# Designing an antibody against a KilA-N domain protein

How can an antibody grip a surface where lysines and arginines mingle with an aspartate, polar amides and hydrophobic side chains? That is the problem posed by this site on a KilA-N DNA-binding domain-containing protein from the FCB group of bacteria. All structures and binding outcomes here are computed predictions, not laboratory measurements.

Target: MAKVKNSIKLVLPDEAVISRIYLIRGKKVMLDRDLAEMYGVETRVLNQAVQRNIDRFPKDFIFQLSIKEFENWKSQTVISNSVKMGLRKRPFAFTEQGVSMLSGVLNSAIAVQVHIQIIRIFTKMRDVVDQ

Starting antibody Fv: VH: DVQLQESGPSLVKPSQTLSLTCSVTGDSVSNDFWSWIRKFPGNRLEYMGYVFDEELLFYNPSLKSRISITRDTSKNQYYLDLNSVTTEDTATYYCANVRGEYWGQGTLVTVSA VL: DIVLTQSPATLSVTPGNSVSLSCRASQSIGDRLHWYQQKSHESPRLLIKFANTLESGIPSRFSGSGSGTDFTLSINSVETEDFGMYFCQQAQQQPRTFGGGTKLEIK

This is the structural model for those sequences.
Amino acid sequence: MAKVKNSIKLVLPDEAVISRIYLIRGKKVMLDRDLAEMYGVETRVLNQAVQRNIDRFPKDFIFQLSIKEFENWKSQTVISNSVKMGLRKRPFAFTEQGVSMLSGVLNSAIAVQVHIQIIRIFTKMRDVVDQ
Amino acid sequence: DVQLQESGPSLVKPSQTLSLTCSVTGDSVSNDFWSWIRKFPGNRLEYMGYVFDEELLFYNPSLKSRISITRDTSKNQYYLDLNSVTTEDTATYYCANVRGEYWGQGTLVTVSA
Amino acid sequence: DIVLTQSPATLSVTPGNSVSLSCRASQSIGDRLHWYQQKSHESPRLLIKFANTLESGIPSRFSGSGSGTDFTLSINSVETEDFGMYFCQQAQQQPRTFGGGTKLEIK
């Protein structure tokens, strides 16, 4: 029996992915917890993969939210869910280049499919905003 | 421009704890993964471990019962503690970020009675 | 632990000539091999990352190649400032490990 149930995360509509793209430090980013959900892994597993491959993530690919950025992000999202989650650790944020690198280090068919969707959305957003 | 500087004793007695400090300037210690590496006589390098925070860290299994790497964001420093040292821990100790872009000058620590 | 074997242990060269230094891994490490230079009384300096990517600020006479288990650092037209020790480091598997080094010296 193959464990491919998480590959069905490709049913996530583009609008749901777009709502998980934030503007922080003037950059379009996605957070570790949202990326982990889309890849079908725990956030800790995602962050351990980054840790083992940190040489591939220069500081313009990944950064941890500052305390102020984290509090601001919490105020902009649904607070009732954050109370249930017990958010204590500040997320890592991944730029478009960071998301691209993350796909390579996860090395799975799920990561490739999710990555293609995310990059197409980033490209579309760039074409509309920059023009 | 990021700079690292090791500080601490140059002589430690066997069975004591070796404690070194790495002072970071030009960046916040909270913004990177920070490591300790040592060079033994005869040019052998050993990767001791690294820290980002209490969840994202690594200790070389050859040292894991003796080693602790911690950080202090208010002082912008990170630390090496190596317990129960022997003469075989005599080496030049370097602090460096894990990507290897920035290194301290190195500090020679001699373990002898 | 992954063992990296560097050869030769010492390499004598006249400035202006080109050289190649070898690093061999005990198992496949893909492209996760970095090269460092360490001159006398200095700290290590990152030269090449991921087998073939030149670090910013490193002269273009340095280049790297290889994948899997066999890796090469090449210095085209060695300059007097290039003499010193060269170490490879693998980053595929924790703990990261270093090779024993190659001493590049003036002939």

HC and LC mark the antibody's heavy and light chains, each numbered sequentially. Each candidate is built on the current lead, the best design so far, and compared with it.

## 1. HC 27, 32 and 50

What happens with glutamate in place of HC Asp27 and asparagine in place of HC Asp32 (CDR-H1), plus proline in place of HC Tyr50 (CDR-H2)?

The candidate comes out behind in the prediction. HC Glu27 keeps the salt bridge to target Lys59, but neutral HC Asn32 forfeits its own. Proline loses the tyrosine's packing and hydrogen bond with target Gln51. Either loss could matter, and the starting design stays.

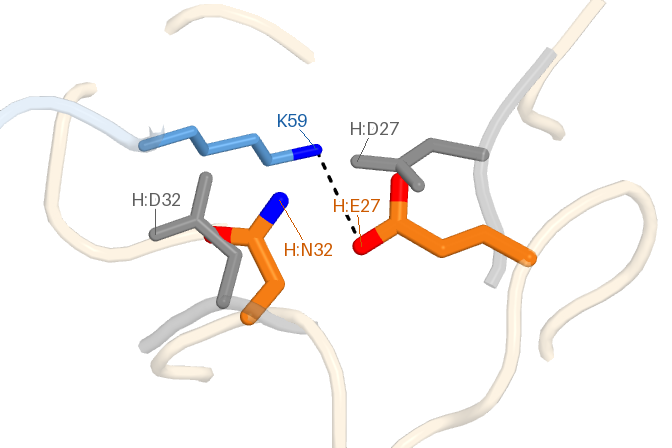
Glutamate at HC 27 and asparagine at HC 32 near target Lys59, with old side chains gray, new ones orange and target residues blue. Each close-up shows one of several predicted models, with close polar atoms joined by dashes; the text counts only contacts that most of the models share.

## 2. HC 30 and 31, LC 91

How about glutamate in place of HC Ser30 and aspartate in place of HC Asn31 (CDR-H1), with isoleucine in place of LC Ala91 (CDR-L3)?

The modelled interaction gets stronger, and this becomes the current lead. The old residues only graze the target. Now HC Glu30 forms a salt bridge with target Arg90, HC Asp31 makes a backbone hydrogen bond with target Lys59, and LC Ile91 rests against target Asp55. The credit cannot be divided among them.

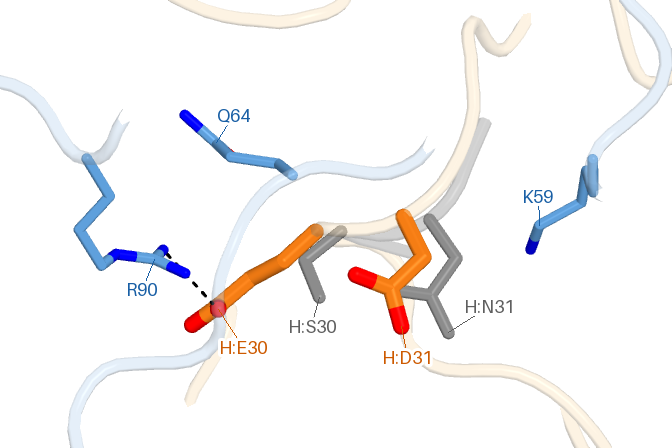
Glutamate at HC 30 and aspartate at HC 31, with target Lys59, Gln64 and Arg90.

## 3. LC 50

What does arginine in place of LC Phe50 (CDR-L2) do?

It is predicted to diminish binding sharply and is dropped. The ring lies against target Asp55 and Arg56, whereas the variant finds no reliable binding position. Lost packing and repulsion from Arg56 are plausible causes.

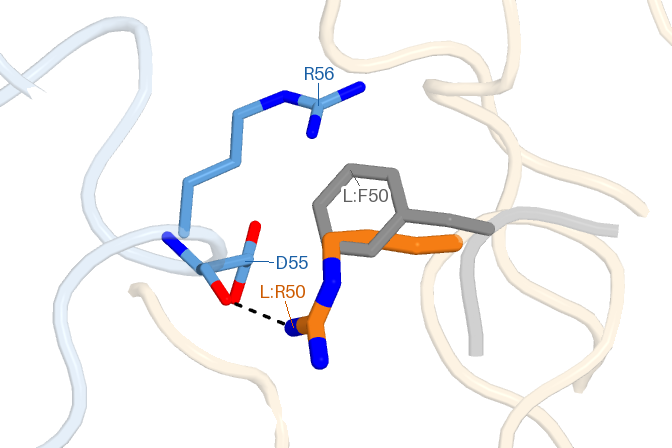
Arginine at LC 50, with target Asp55 and Arg56.

## 4. LC 32

How does asparagine in place of LC Arg32 (CDR-L1) fare?

The calculation favors it, making it the current lead. The arginine hydrogen-bonds to target Asn53 but sits close to positively charged target Arg56. Asparagine hydrogen-bonds to Arg56 instead, apparently turning repulsion into attraction.

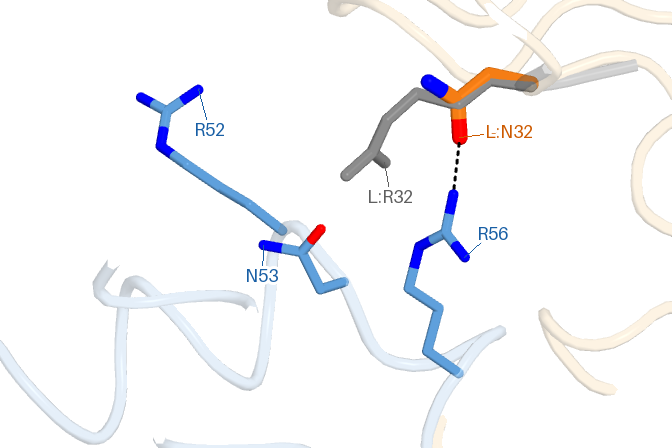
Asparagine at LC 32, with target Arg52, Asn53 and Arg56.

## 5. HC 30 and 31, LC 31

What follows from glutamine in place of HC Glu30, tryptophan in place of HC Asp31 and methionine in place of LC Asp31 (CDR-L1)?

The candidate falls far behind in the prediction and is discarded. The original acids engage target Arg90, Lys59 and Arg56, respectively, and the variant cannot be placed with confidence. Lost charge pairing is a likely cause, though tryptophan's bulk may contribute.

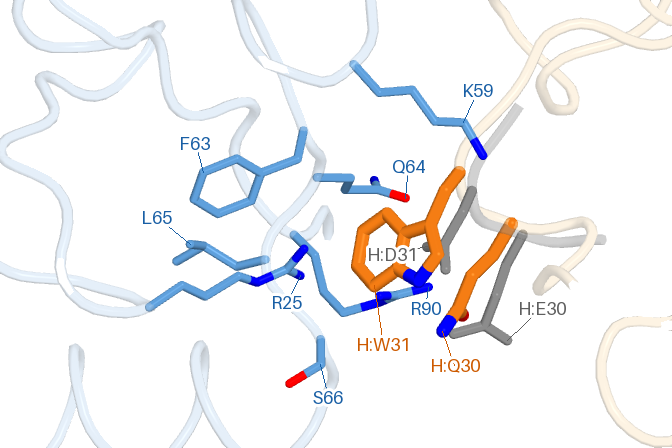
Glutamine at HC 30 and tryptophan at HC 31, laid onto the earlier pose near target Arg25, Lys59 and Arg90.

## 6. HC 31, 32 and 56

What about serine in place of HC Asp31, arginine in place of HC Asp32 and tyrosine in place of HC Leu56 (CDR-H2)?

The modelled interaction gets much weaker, so the current lead stands. Tyrosine adds a hydrogen bond to target Asn47 and packing on target Lys89. However, serine loses the backbone hydrogen bond with target Lys59, and arginine replaces a salt bridge to that lysine with a like charge. HC Arg99 also trades its backbone partners. The charge reversal is a suspect, but is not tested alone.

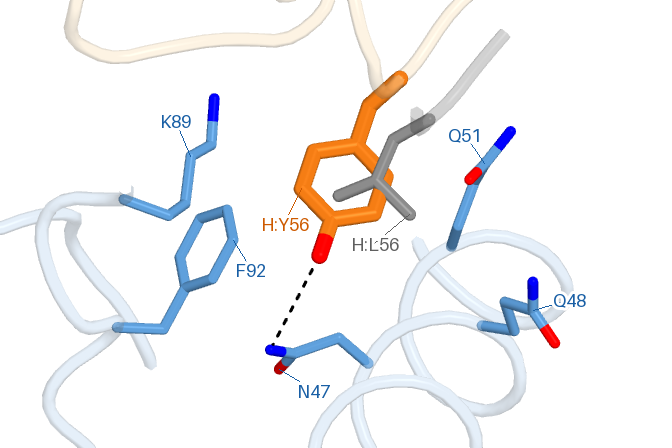
Tyrosine at HC 56, with target Asn47, Gln48, Gln51, Lys89 and Phe92.

## 7. HC 57

What is the effect of methionine in place of HC Leu57 (CDR-H2)?

Predicted binding is essentially unchanged, and leucine stays. Both residues make a backbone hydrogen bond with target Gln51, which suggests that the side chain matters little.

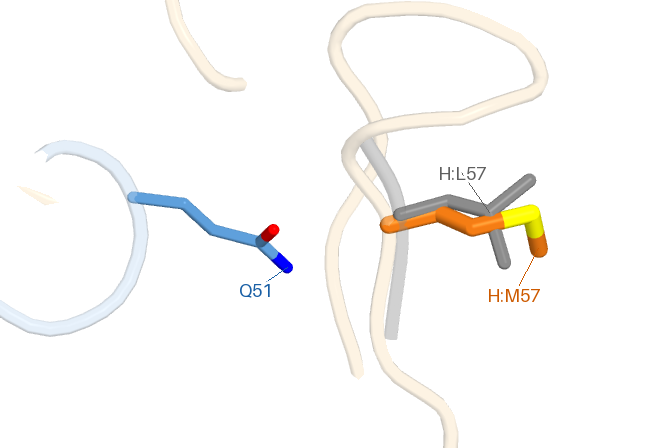
Methionine at HC 57, with target Gln51.

## 8. LC 50

With LC Asn32 now present, how does arginine in place of LC Phe50 fare?

The calculation again strongly disfavors it, and phenylalanine stays. The ring's contact with target Asp55 and Arg56 gives way to an uncertain placement of the antibody. Removing the positive charge at LC 32 evidently does not rescue this swap.

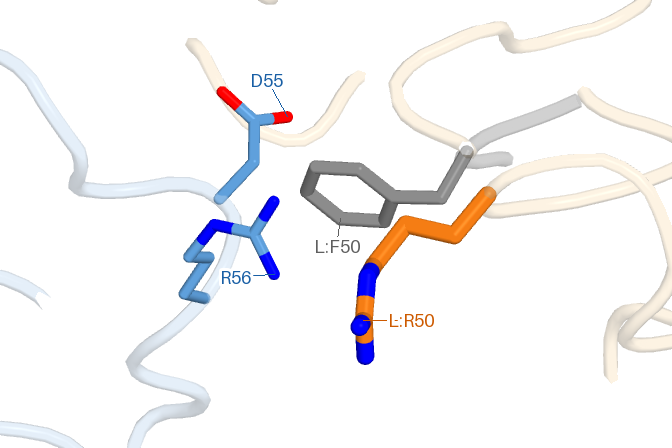
Arginine at LC 50, shown with target Asp55 and Arg56.

## 9. LC 96

What comes of asparagine in place of LC Arg96 (CDR-L3)?

This swap is predicted to diminish binding greatly and is rejected. The salt bridge to target Asp55 disappears, and the antibody adopts another pose, with the asparagine merely brushing target Glu15. The charge pair probably anchors the original orientation.

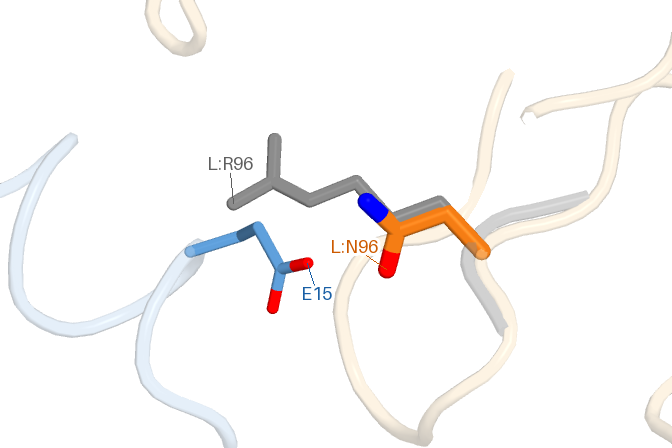
Asparagine at LC 96 near target Glu15, with the old binder laid onto the new pose.

## 10. HC 52

What happens with valine in place of HC Phe52 (CDR-H2)?

It comes out far behind in the prediction and is not kept. Phenylalanine spans target Gln64 and Phe92, while valine reaches only Phe92. New contacts elsewhere, including a salt bridge from HC Asp31 to target Arg25, do not compensate. The ring's broad surface seems important.

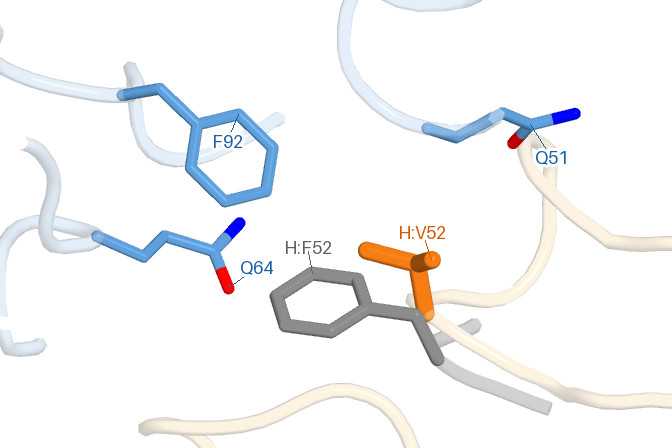
Valine at HC 52, with target Gln51, Gln64 and Phe92.

## 11. HC 57

What does threonine in place of HC Leu57 do?

The prediction is about level, so leucine remains. The backbone hydrogen bond with target Gln51 persists, although HC Arg99 loses its bond to the backbone of target Ile54. This position appears to tolerate a small polar residue too.

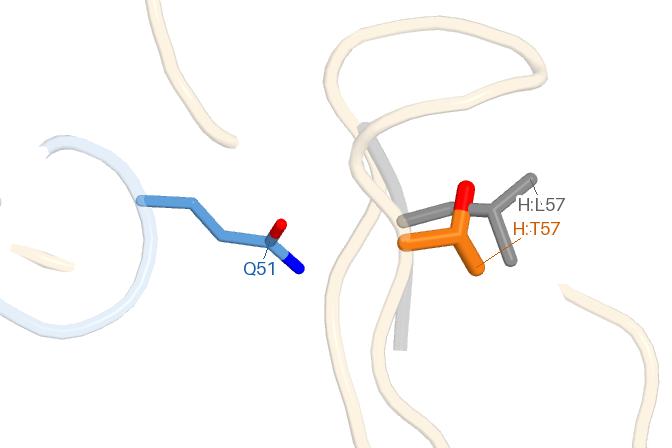
Threonine at HC 57, with target Gln51.

## 12. HC 50

How does leucine in place of HC Tyr50 fare?

It is predicted to boost binding and becomes the current lead. Leucine still packs against target Gln51, though the hydrogen bonds from HC 50 and HC 57 to that residue go. HC Phe33 gains contact with target Phe92, while HC Glu55 and HC Leu56 reach target Gln48. The smaller side chain may let its neighbors settle closer.

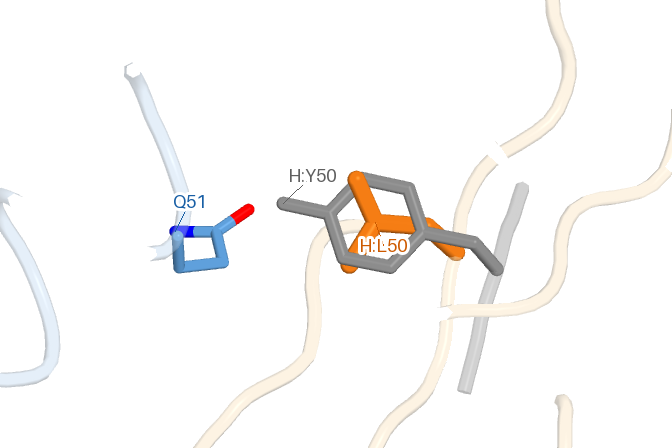
Leucine at HC 50, with target Gln51.

## 13. HC 50

And phenylalanine in place of HC Leu50?

The modelled interaction gets weaker, so leucine is retained. Both contact target Gln51, but hydrogen bonds from HC Glu55 to target Gln48 and from LC Gln94 to Gln51 vanish. Like tyrosine, this ring may be too bulky for the best fit.

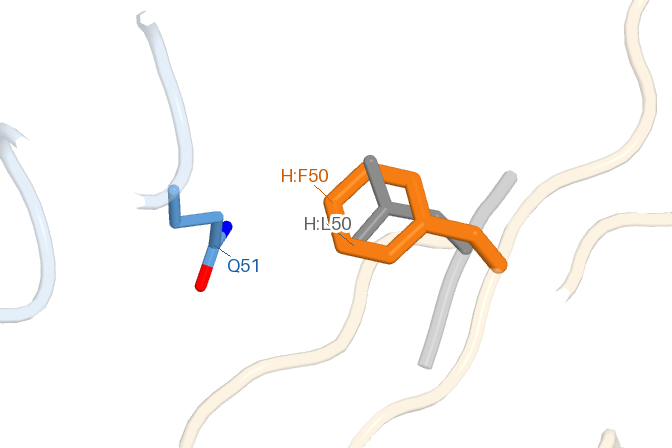
Phenylalanine at HC 50, with target Gln51.

## 14. LC 50

What results from leucine in place of LC Phe50?

The calculation shows no real preference, and phenylalanine stays. Leucine keeps contact with target Arg56, while LC His34 packs against target Asp55 instead. The hydrogen bonds lost in candidate 13 disappear here too, perhaps offset by HC Leu57 regaining its bond with target Gln51. A ring seems optional.

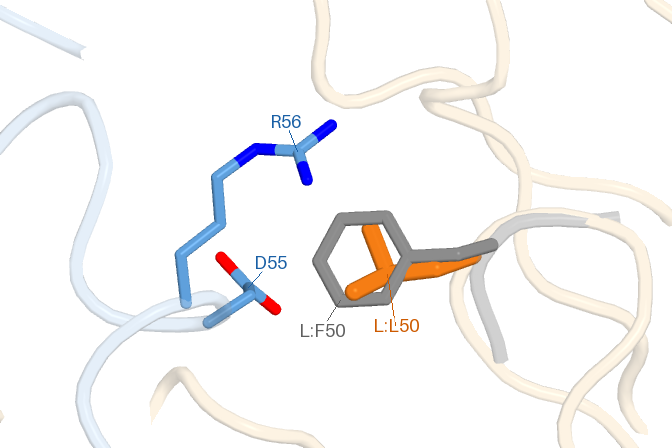
Leucine at LC 50, with target Asp55 and Arg56.

## What the predictions favor

Candidate 12 is the best overall, far ahead of the start in the prediction and with a confidently modelled interface. It carries HC Glu30, Asp31 and Leu50, and LC Asn32 and Ile91.

Final sequence: VH: DVQLQESGPSLVKPSQTLSLTCSVTGDSVEDDFWSWIRKFPGNRLEYMGLVFDEELLFYNPSLKSRISITRDTSKNQYYLDLNSVTTEDTATYYCANVRGEYWGQGTLVTVSA VL: DIVLTQSPATLSVTPGNSVSLSCRASQSIGDNLHWYQQKSHESPRLLIKFANTLESGIPSRFSGSGSGTDFTLSINSVETEDFGMYFCQQIQQQPRTFGGGTKLEIK

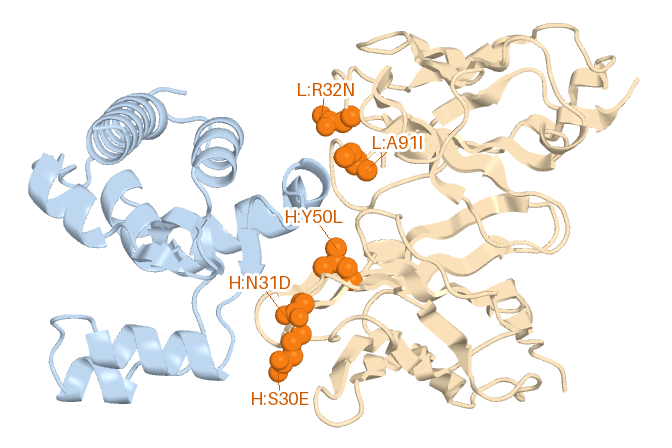
The final complex, with the target pale blue, the binder pale orange and side chains that differ from the start as orange spheres.

The predictions favor acids facing the target's basic residues: HC 27, 31 and 32 at Lys59, HC 30 at Arg90, HC 53 and 55 at Lys89, and LC 31 at Arg56. Support for these comes from contacts and grouped swaps. Target Asp55 calls for the opposite charge, supplied by LC Arg96.

Single swaps favor a broad ring at HC 52 over target Gln64 and Phe92, and leucine at HC 50 against target Gln51. Beside target Arg56, they favor a neutral amide at LC 32 and a hydrophobic residue at LC 50. HC 57 is permissive.

The calculations argue against placing positive charge near target Arg56 or Lys59, stripping the acids, neutralizing LC Arg96, shrinking HC Phe52 or putting an aromatic ring at HC 50.